How do you hold on to a surface that is both greasy and charged? This site on bacterial dihydrofolate reductase mixes leucines, prolines and a phenylalanine with several lysines, so a binder must cover nonpolar patches while accommodating the positive charges beside them.

Here is the target: MTIISLIAALDEKRGIGKNNQLLCHLPADLKHFKNITMGKPIIMGRKTFESIGKPLPGRQNIVLSKKMTSTPEVEVFPSLEEALAYTDQKEEIMIIGGANVFSAALPKAQRMYLTYIHHQFDADVFFPDFDMNEWESEKDNFYARDEKNLFDLTFRNLRRKK

And here is our starting design, an 88-residue minibinder: GETVDEVIEELKKLKEESEDPKEKELIEEIIQVVGRGANAKKWLPYVVLWVRADIEHVSPDLKRILRELVKASGVTSEAAKELLELAQ

Modelled complex:
Amino acid sequence: MTIISLIAALDEKRGIGKNNQLLCHLPADLKHFKNITMGKPIIMGRKTFESIGKPLPGRQNIVLSKKMTSTPEVEVFPSLEEALAYTDQKEEIMIIGGANVFSAALPKAQRMYLTYIHHQFDADVFFPDFDMNEWESEKDNFYARDEKNLFDLTFRNLRRKK
Amino acid sequence: GETVDEVIEELKKLKEESEDPKEKELIEEIIQVVGRGANAKKWLPYVVLWVRADIEHVSPDLKRILRELVKASGVTSEAAKELLELAQ
């Protein structure tokens, strides 16, 4: 059974973006994201793809859109259900945003890889609310801010309870 | 000329050639933020921050490419001026 996982970086109020852009750039989180997603299918909405600007290397890039046309580097499906069916032979697939795609995928997800940024930004887009009682947390990994990472981070892996 | 995309290709080539793990990591960080399609006014300050933090690992070749990045961006902000100064 394919594992459906969400991966996101959240501020203190579950903010994930402002004006179709990430809230900040943190190299430690970028490396964490790359390590988790490398070699796996990544599913995203059109606005998230446009924000990234080009396909992410080493991963099967899947974009949800009724208007875009598939290319050799980017596979396009009109719905999450069709994208999930296309990838049902994979061990794990990664939902990488945005907010609407997270909301649609959350009821189907078995794992979440959440980065908590220890700061509150002026966000206008948020990760969907979820009931922590439905999720089992693994040990958190704390990353202290440094010269290149402006804020403290906590990396938290969650698994859905049976 | 030298578009941002052409500068990204130069960065990728230097990353493969560099023998300094810190420089390779810095180059990857720069490629990722620039390749996200954001307005240069928004990503240049991050490049300045990261280059300053790793300045002892920035090769002459990387300095040249960083100057080309500022030129390709078309931005004349304080961040652009600071990056040019670091890349001298």

Every structure and effect we discuss comes from computational prediction, not measurement. Each step makes one mutation in the best design so far and is compared with that design.

## Step 1: p.Asp54Glu

We begin on binder helix 3, where Asp54 rests against target Lys148 and forms a salt bridge with it. Substituting glutamate is expected to reduce affinity sharply. No reliable binding pose emerges. Since the charge is unchanged, the extra length may be the trouble.

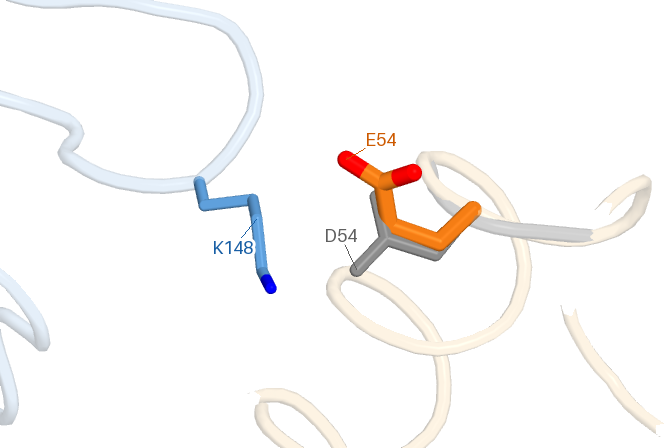
Here p.Asp54Glu is overlaid on the earlier pose near target Lys148, with the old side chain gray, the new one orange and target residues blue. Dashes in these pictures mark polar contacts in a single prediction; the discussion ignores those that don't recur across predictions.

## Step 2: p.Trp50Gln

Binder Trp50, also on helix 3, lies against target His25, Pro27 and Lys148, and hydrogen-bonds to that lysine's backbone. With glutamine, expected affinity falls steeply. The binder's placement becomes uncertain. Glutamine can donate a hydrogen bond, but probably cannot replace the broad indole surface.

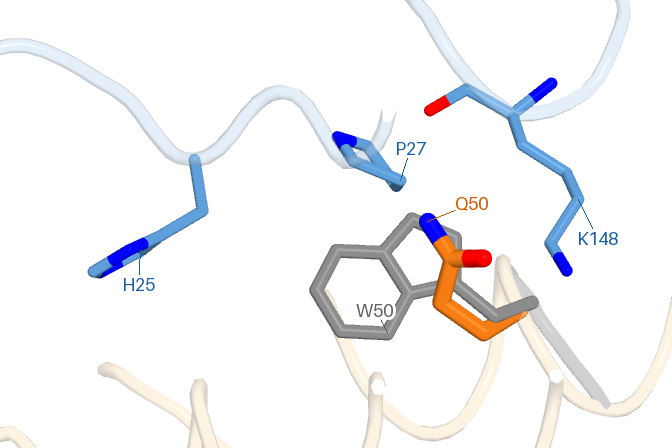
The p.Trp50Gln variant is laid onto the earlier pose beside target His25, Pro27 and Lys148.

## Step 3: p.Ala53Asn

One turn along, binder Ala53 touches target Lys148. Asparagine here is expected to reduce affinity greatly. We get no trustworthy complex, perhaps because a larger, polar side chain crowds the lysine.

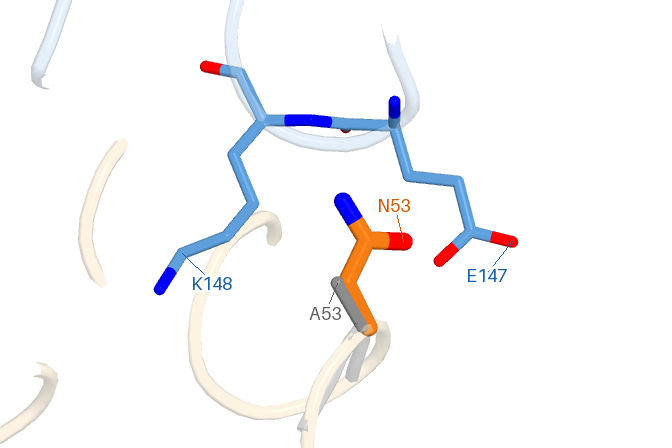
Target Glu147 and Lys148 accompany p.Ala53Asn, superimposed on the earlier pose.

## Step 4: p.Asp54Ser

Now serine replaces binder Asp54, the salt-bridge partner of target Lys148. The prediction is a large loss of affinity. No convincing pose remains, which suggests that a neutral hydroxyl cannot stand in for the carboxylate.

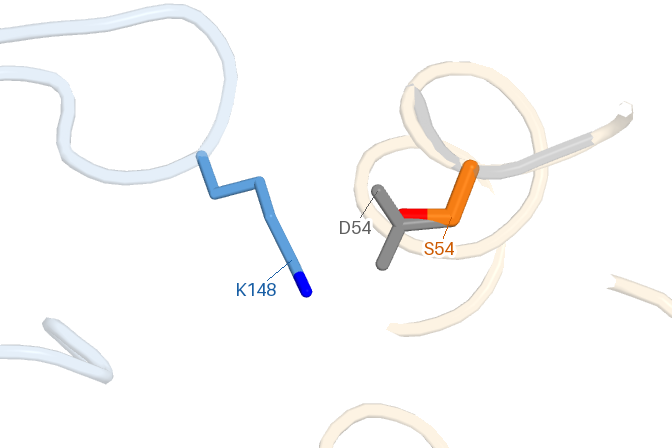
We see p.Asp54Ser on the earlier pose, with target Lys148.

## Step 5: p.Trp50Tyr

What about tyrosine where binder Trp50 meets target His25, Pro27 and Lys148? This is expected to reduce affinity severely, so we still hold the starting design. The pose is unresolved. Taken with glutamine, this suggests that the site needs the indole's particular shape and hydrogen-bond geometry.

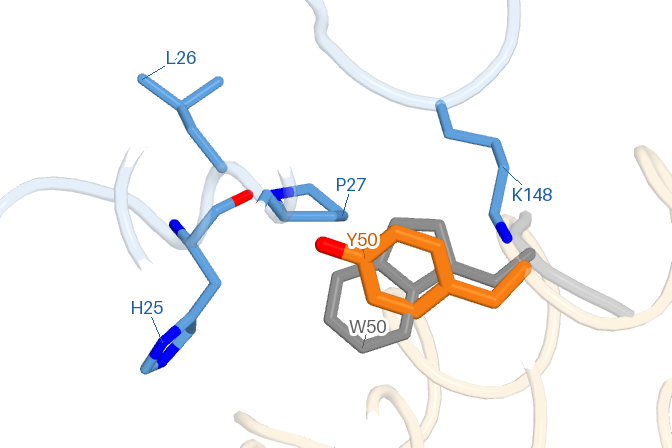
Overlaid on the earlier pose, p.Trp50Tyr appears with target His25, Leu26, Pro27 and Lys148.

## Step 6: p.Gly35Glu

On helix 2, binder Gly35 only grazes target Ile52, Gly53 and Lys54. Glutamate is expected to enhance affinity, and we carry it forward.

The new side chain lies against target Lys54 and Pro57. Binder Asp5 gains a salt bridge to that lysine, and binder Lys12 no longer brings a like charge near it. Binder Glu29 and Gln32 settle against target Lys148 and Lys34, respectively, although binder Glu25 loses its bridge to target Lys31. Added contact, friendlier charges and a steadier helix may all contribute.

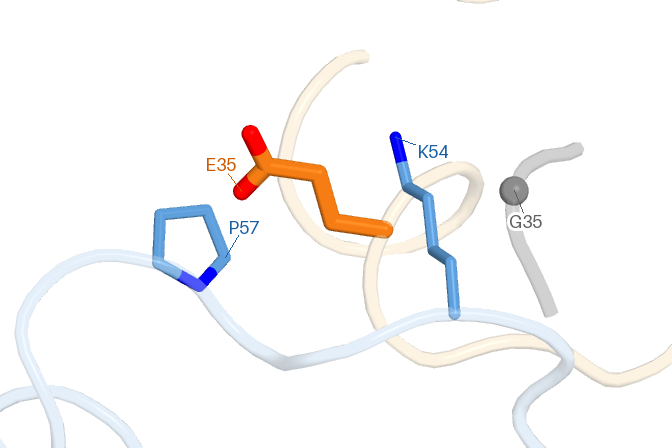
The mutation p.Gly35Glu is shown with target Lys54 and Pro57.

## Step 7: p.Glu29Tyr

Binder Glu29, on helix 2, contacts target Pro27 and Lys148, pairing with the lysine's charge. Tyrosine brings a steep drop in expected affinity. The complex cannot be placed reliably; lost charge, added bulk or both could be responsible.

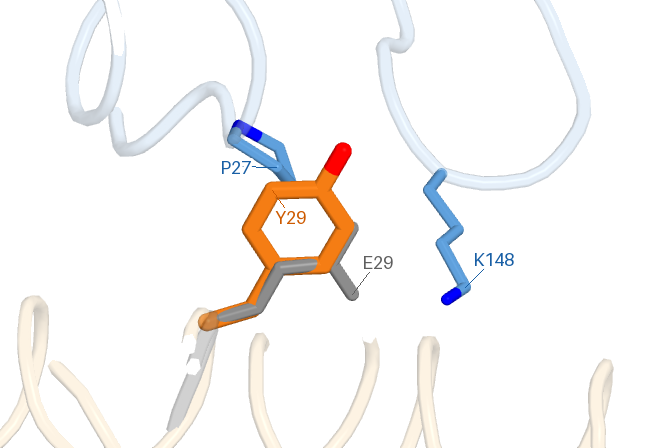
Target Pro27 and Lys148 are drawn with p.Glu29Tyr on the earlier pose.

## Step 8: p.Lys24Arg

Binder Lys24, on the same helix, makes no lasting contact with the target. Arginine is expected to enhance affinity, and it joins the best design so far. It has no steady target partner either, so the contacts do not explain this gain.

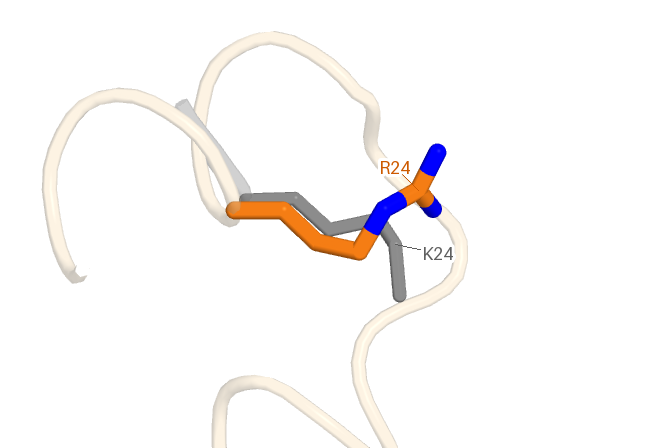
Here is p.Lys24Arg, with no target residue near enough to draw.

## Step 9: p.Glu29Gln

Next, glutamine replaces binder Glu29, which touches target Pro27 and bridges to target Lys148. Predicted affinity is greatly reduced, and there is no dependable pose. Glutamine preserves the size, so the charge, which tyrosine also removes, looks like the important property.

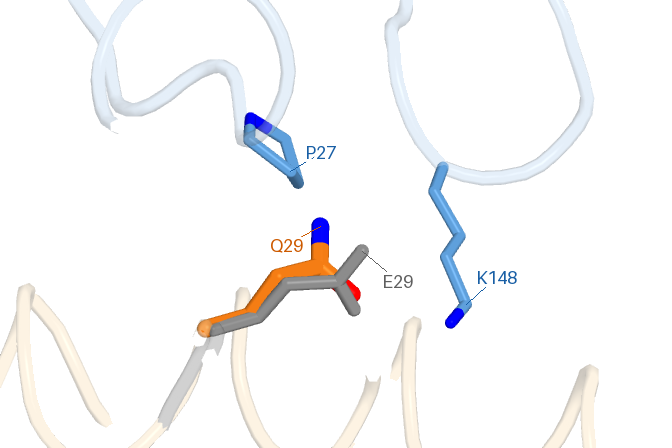
The earlier pose frames p.Glu29Gln beside target Pro27 and Lys148.

## Step 10: p.Leu26Arg

Binder Leu26, on helix 2, just brushes target Lys148. Changing it to arginine is expected to reduce affinity markedly. No clear arrangement emerges. Arginine might repel the lysine or disturb the binder's own packing.

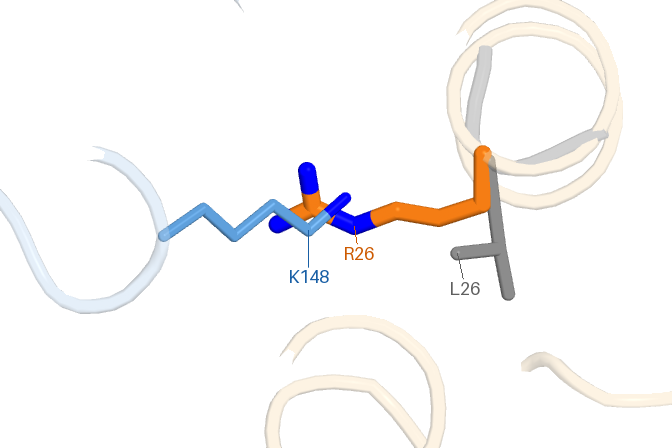
We see p.Leu26Arg superimposed on the earlier pose near target Lys148.

## Step 11: p.Val33Leu

Further along helix 2, binder Val33 sits against target His25 and Leu30. With leucine, we expect much lower affinity. The binding geometry becomes uncertain. Both residues are hydrophobic, so leucine's longer, differently branched shape may simply fit poorly.

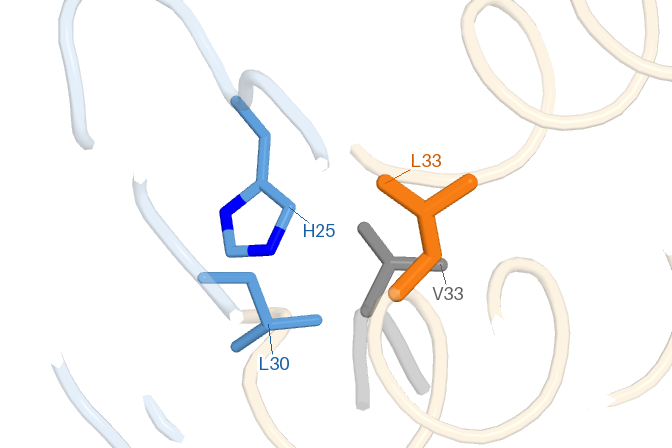
Target His25 and Leu30 appear alongside p.Val33Leu.

## Step 12: p.Gln32Leu

Next door, binder Gln32 sits against target Leu30 and Lys34. Leucine is expected to enhance affinity greatly, and we keep it.

It retains both contacts and reaches target Lys31. That lysine also regains its salt bridge with binder Glu25 and forms another with binder Glu29. Remember that a lysine is a hydrocarbon stem with a charged tip. Leucine plausibly covers the stems and the target's leucine, leaving the tips to neighboring carboxylates.

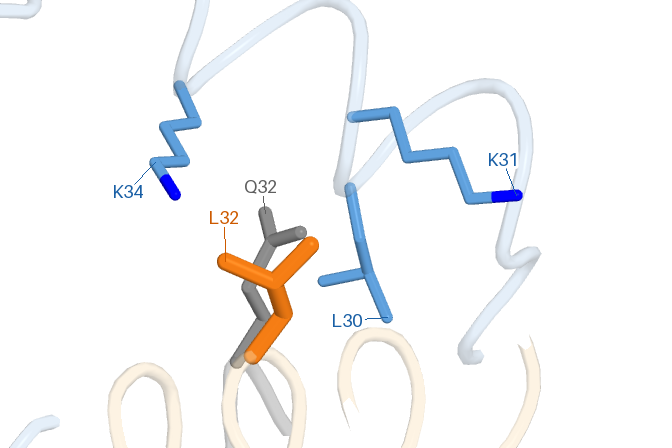
The mutation p.Gln32Leu is shown among target Leu30, Lys31 and Lys34.

## Step 13: p.Asp54Tyr

Back on helix 3, tyrosine replaces binder Asp54, still paired with target Lys148. A large reduction in affinity is expected. We obtain no credible pose. Together with glutamate and serine, this points to a need for negative charge on a short side chain.

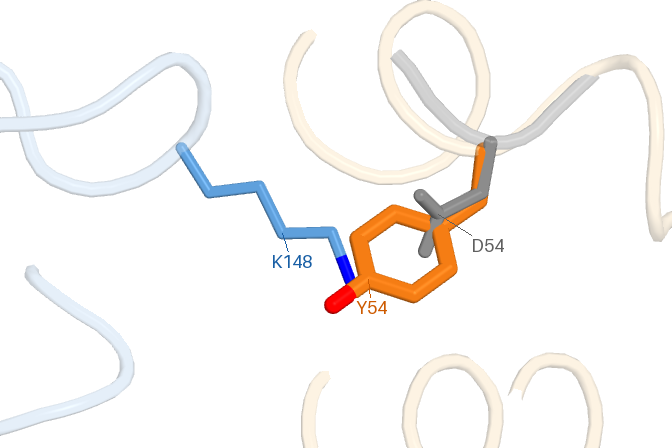
Laid onto the earlier pose, p.Asp54Tyr is drawn with target Lys148.

## Step 14: p.Asp5Tyr

On helix 1, binder Asp5 forms a salt bridge with target Lys54. Tyrosine leaves expected affinity essentially unchanged, so aspartate stays. The new residue leans on the same lysine, and that contact may offset the lost bridge.

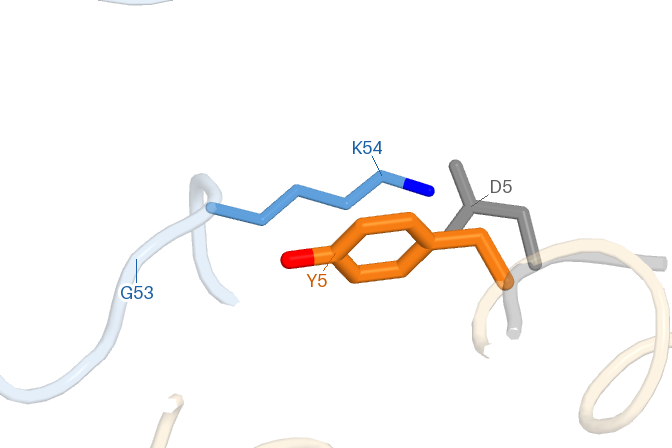
Here p.Asp5Tyr appears with target Gly53 and Lys54.

## Step 15: p.Tyr46Phe

Binder Tyr46, on helix 3, rests on target Cys24 and His25. Phenylalanine is expected to make little difference to affinity, and we retain tyrosine. The same contacts persist, suggesting that the ring matters more than the hydroxyl.

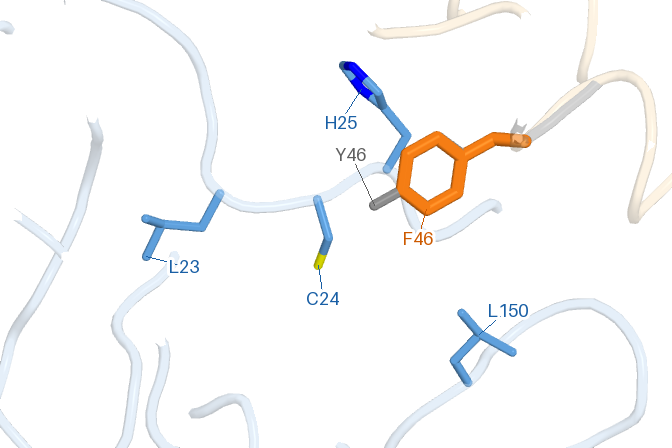
Target Leu23, Cys24, His25 and Leu150 are shown with p.Tyr46Phe.

## Step 16: p.Glu28Asn

On helix 2, binder Glu28 makes a salt bridge with target Lys34. Asparagine is expected to reduce affinity drastically. The pose is no longer well defined, plausibly because a shorter, neutral side chain cannot maintain that pairing.

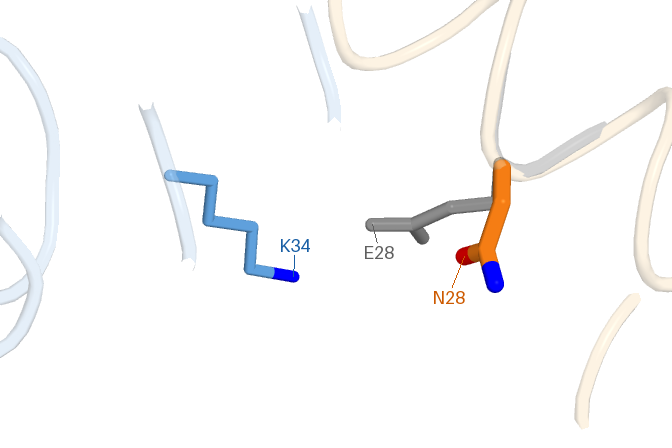
The p.Glu28Asn variant is overlaid on the earlier pose beside target Lys34.

## Step 17: p.Arg36Phe

Binder Arg36, on helix 2, lies against target Leu30 and Phe33. With phenylalanine, predicted affinity holds about level, so arginine remains. The ring keeps those partners and adds target Leu22 and Leu56. Perhaps arginine's stem already supplies most of the useful packing.

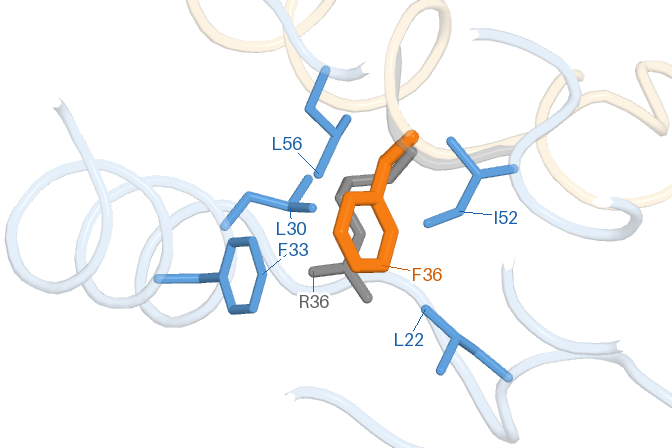
We see p.Arg36Phe with target Leu22, Leu30, Phe33, Ile52 and Leu56.

## What this target wants

The best design overall carries p.Lys24Arg, p.Gln32Leu and p.Gly35Glu, which together are expected to enhance affinity greatly over the start.

Here is its sequence: GETVDEVIEELKKLKEESEDPKERELIEEIILVVERGANAKKWLPYVVLWVRADIEHVSPDLKRILRELVKASGVTSEAAKELLELAQ

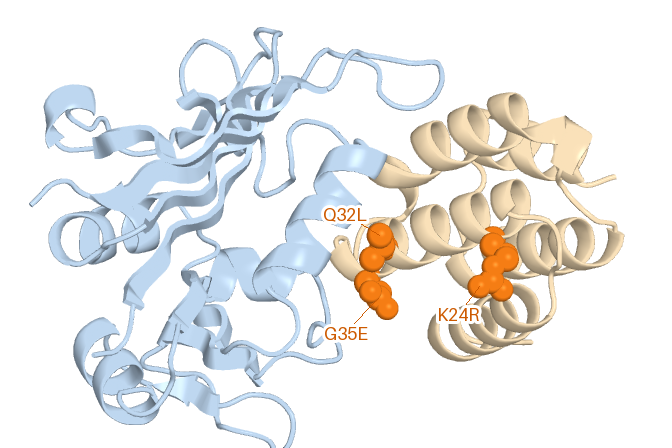
The whole complex shows the target in pale blue and the binder in pale orange, with side chains that differ from the start as orange spheres.

So what do the predictions favor? Binder helices 2 and 3 carry most of the interface. Acidic side chains face the target's lysines: binder Glu28 meets target Lys34, binder Glu29 meets target Lys31 and Lys148, and the short binder Asp54 also meets target Lys148.

Between those charges, the predictions favor closely fitted nonpolar groups: binder Trp50 over target His25 and Pro27, binder Leu32 and Val33 on target Leu30, and a small alanine at binder position 53. They also prefer glutamate to glycine at binder position 35 and, for unclear reasons, arginine to lysine at 24. Binder positions 5, 36 and 46 tolerate the aromatic replacements tried.

They argue against neutralizing the binder's acids at 28, 29 or 54, shrinking its tryptophan, enlarging positions 33, 53 or 54, or putting arginine at 26. Even a conservative mutation can be costly in predicted affinity here, so match length and shape as carefully as charge.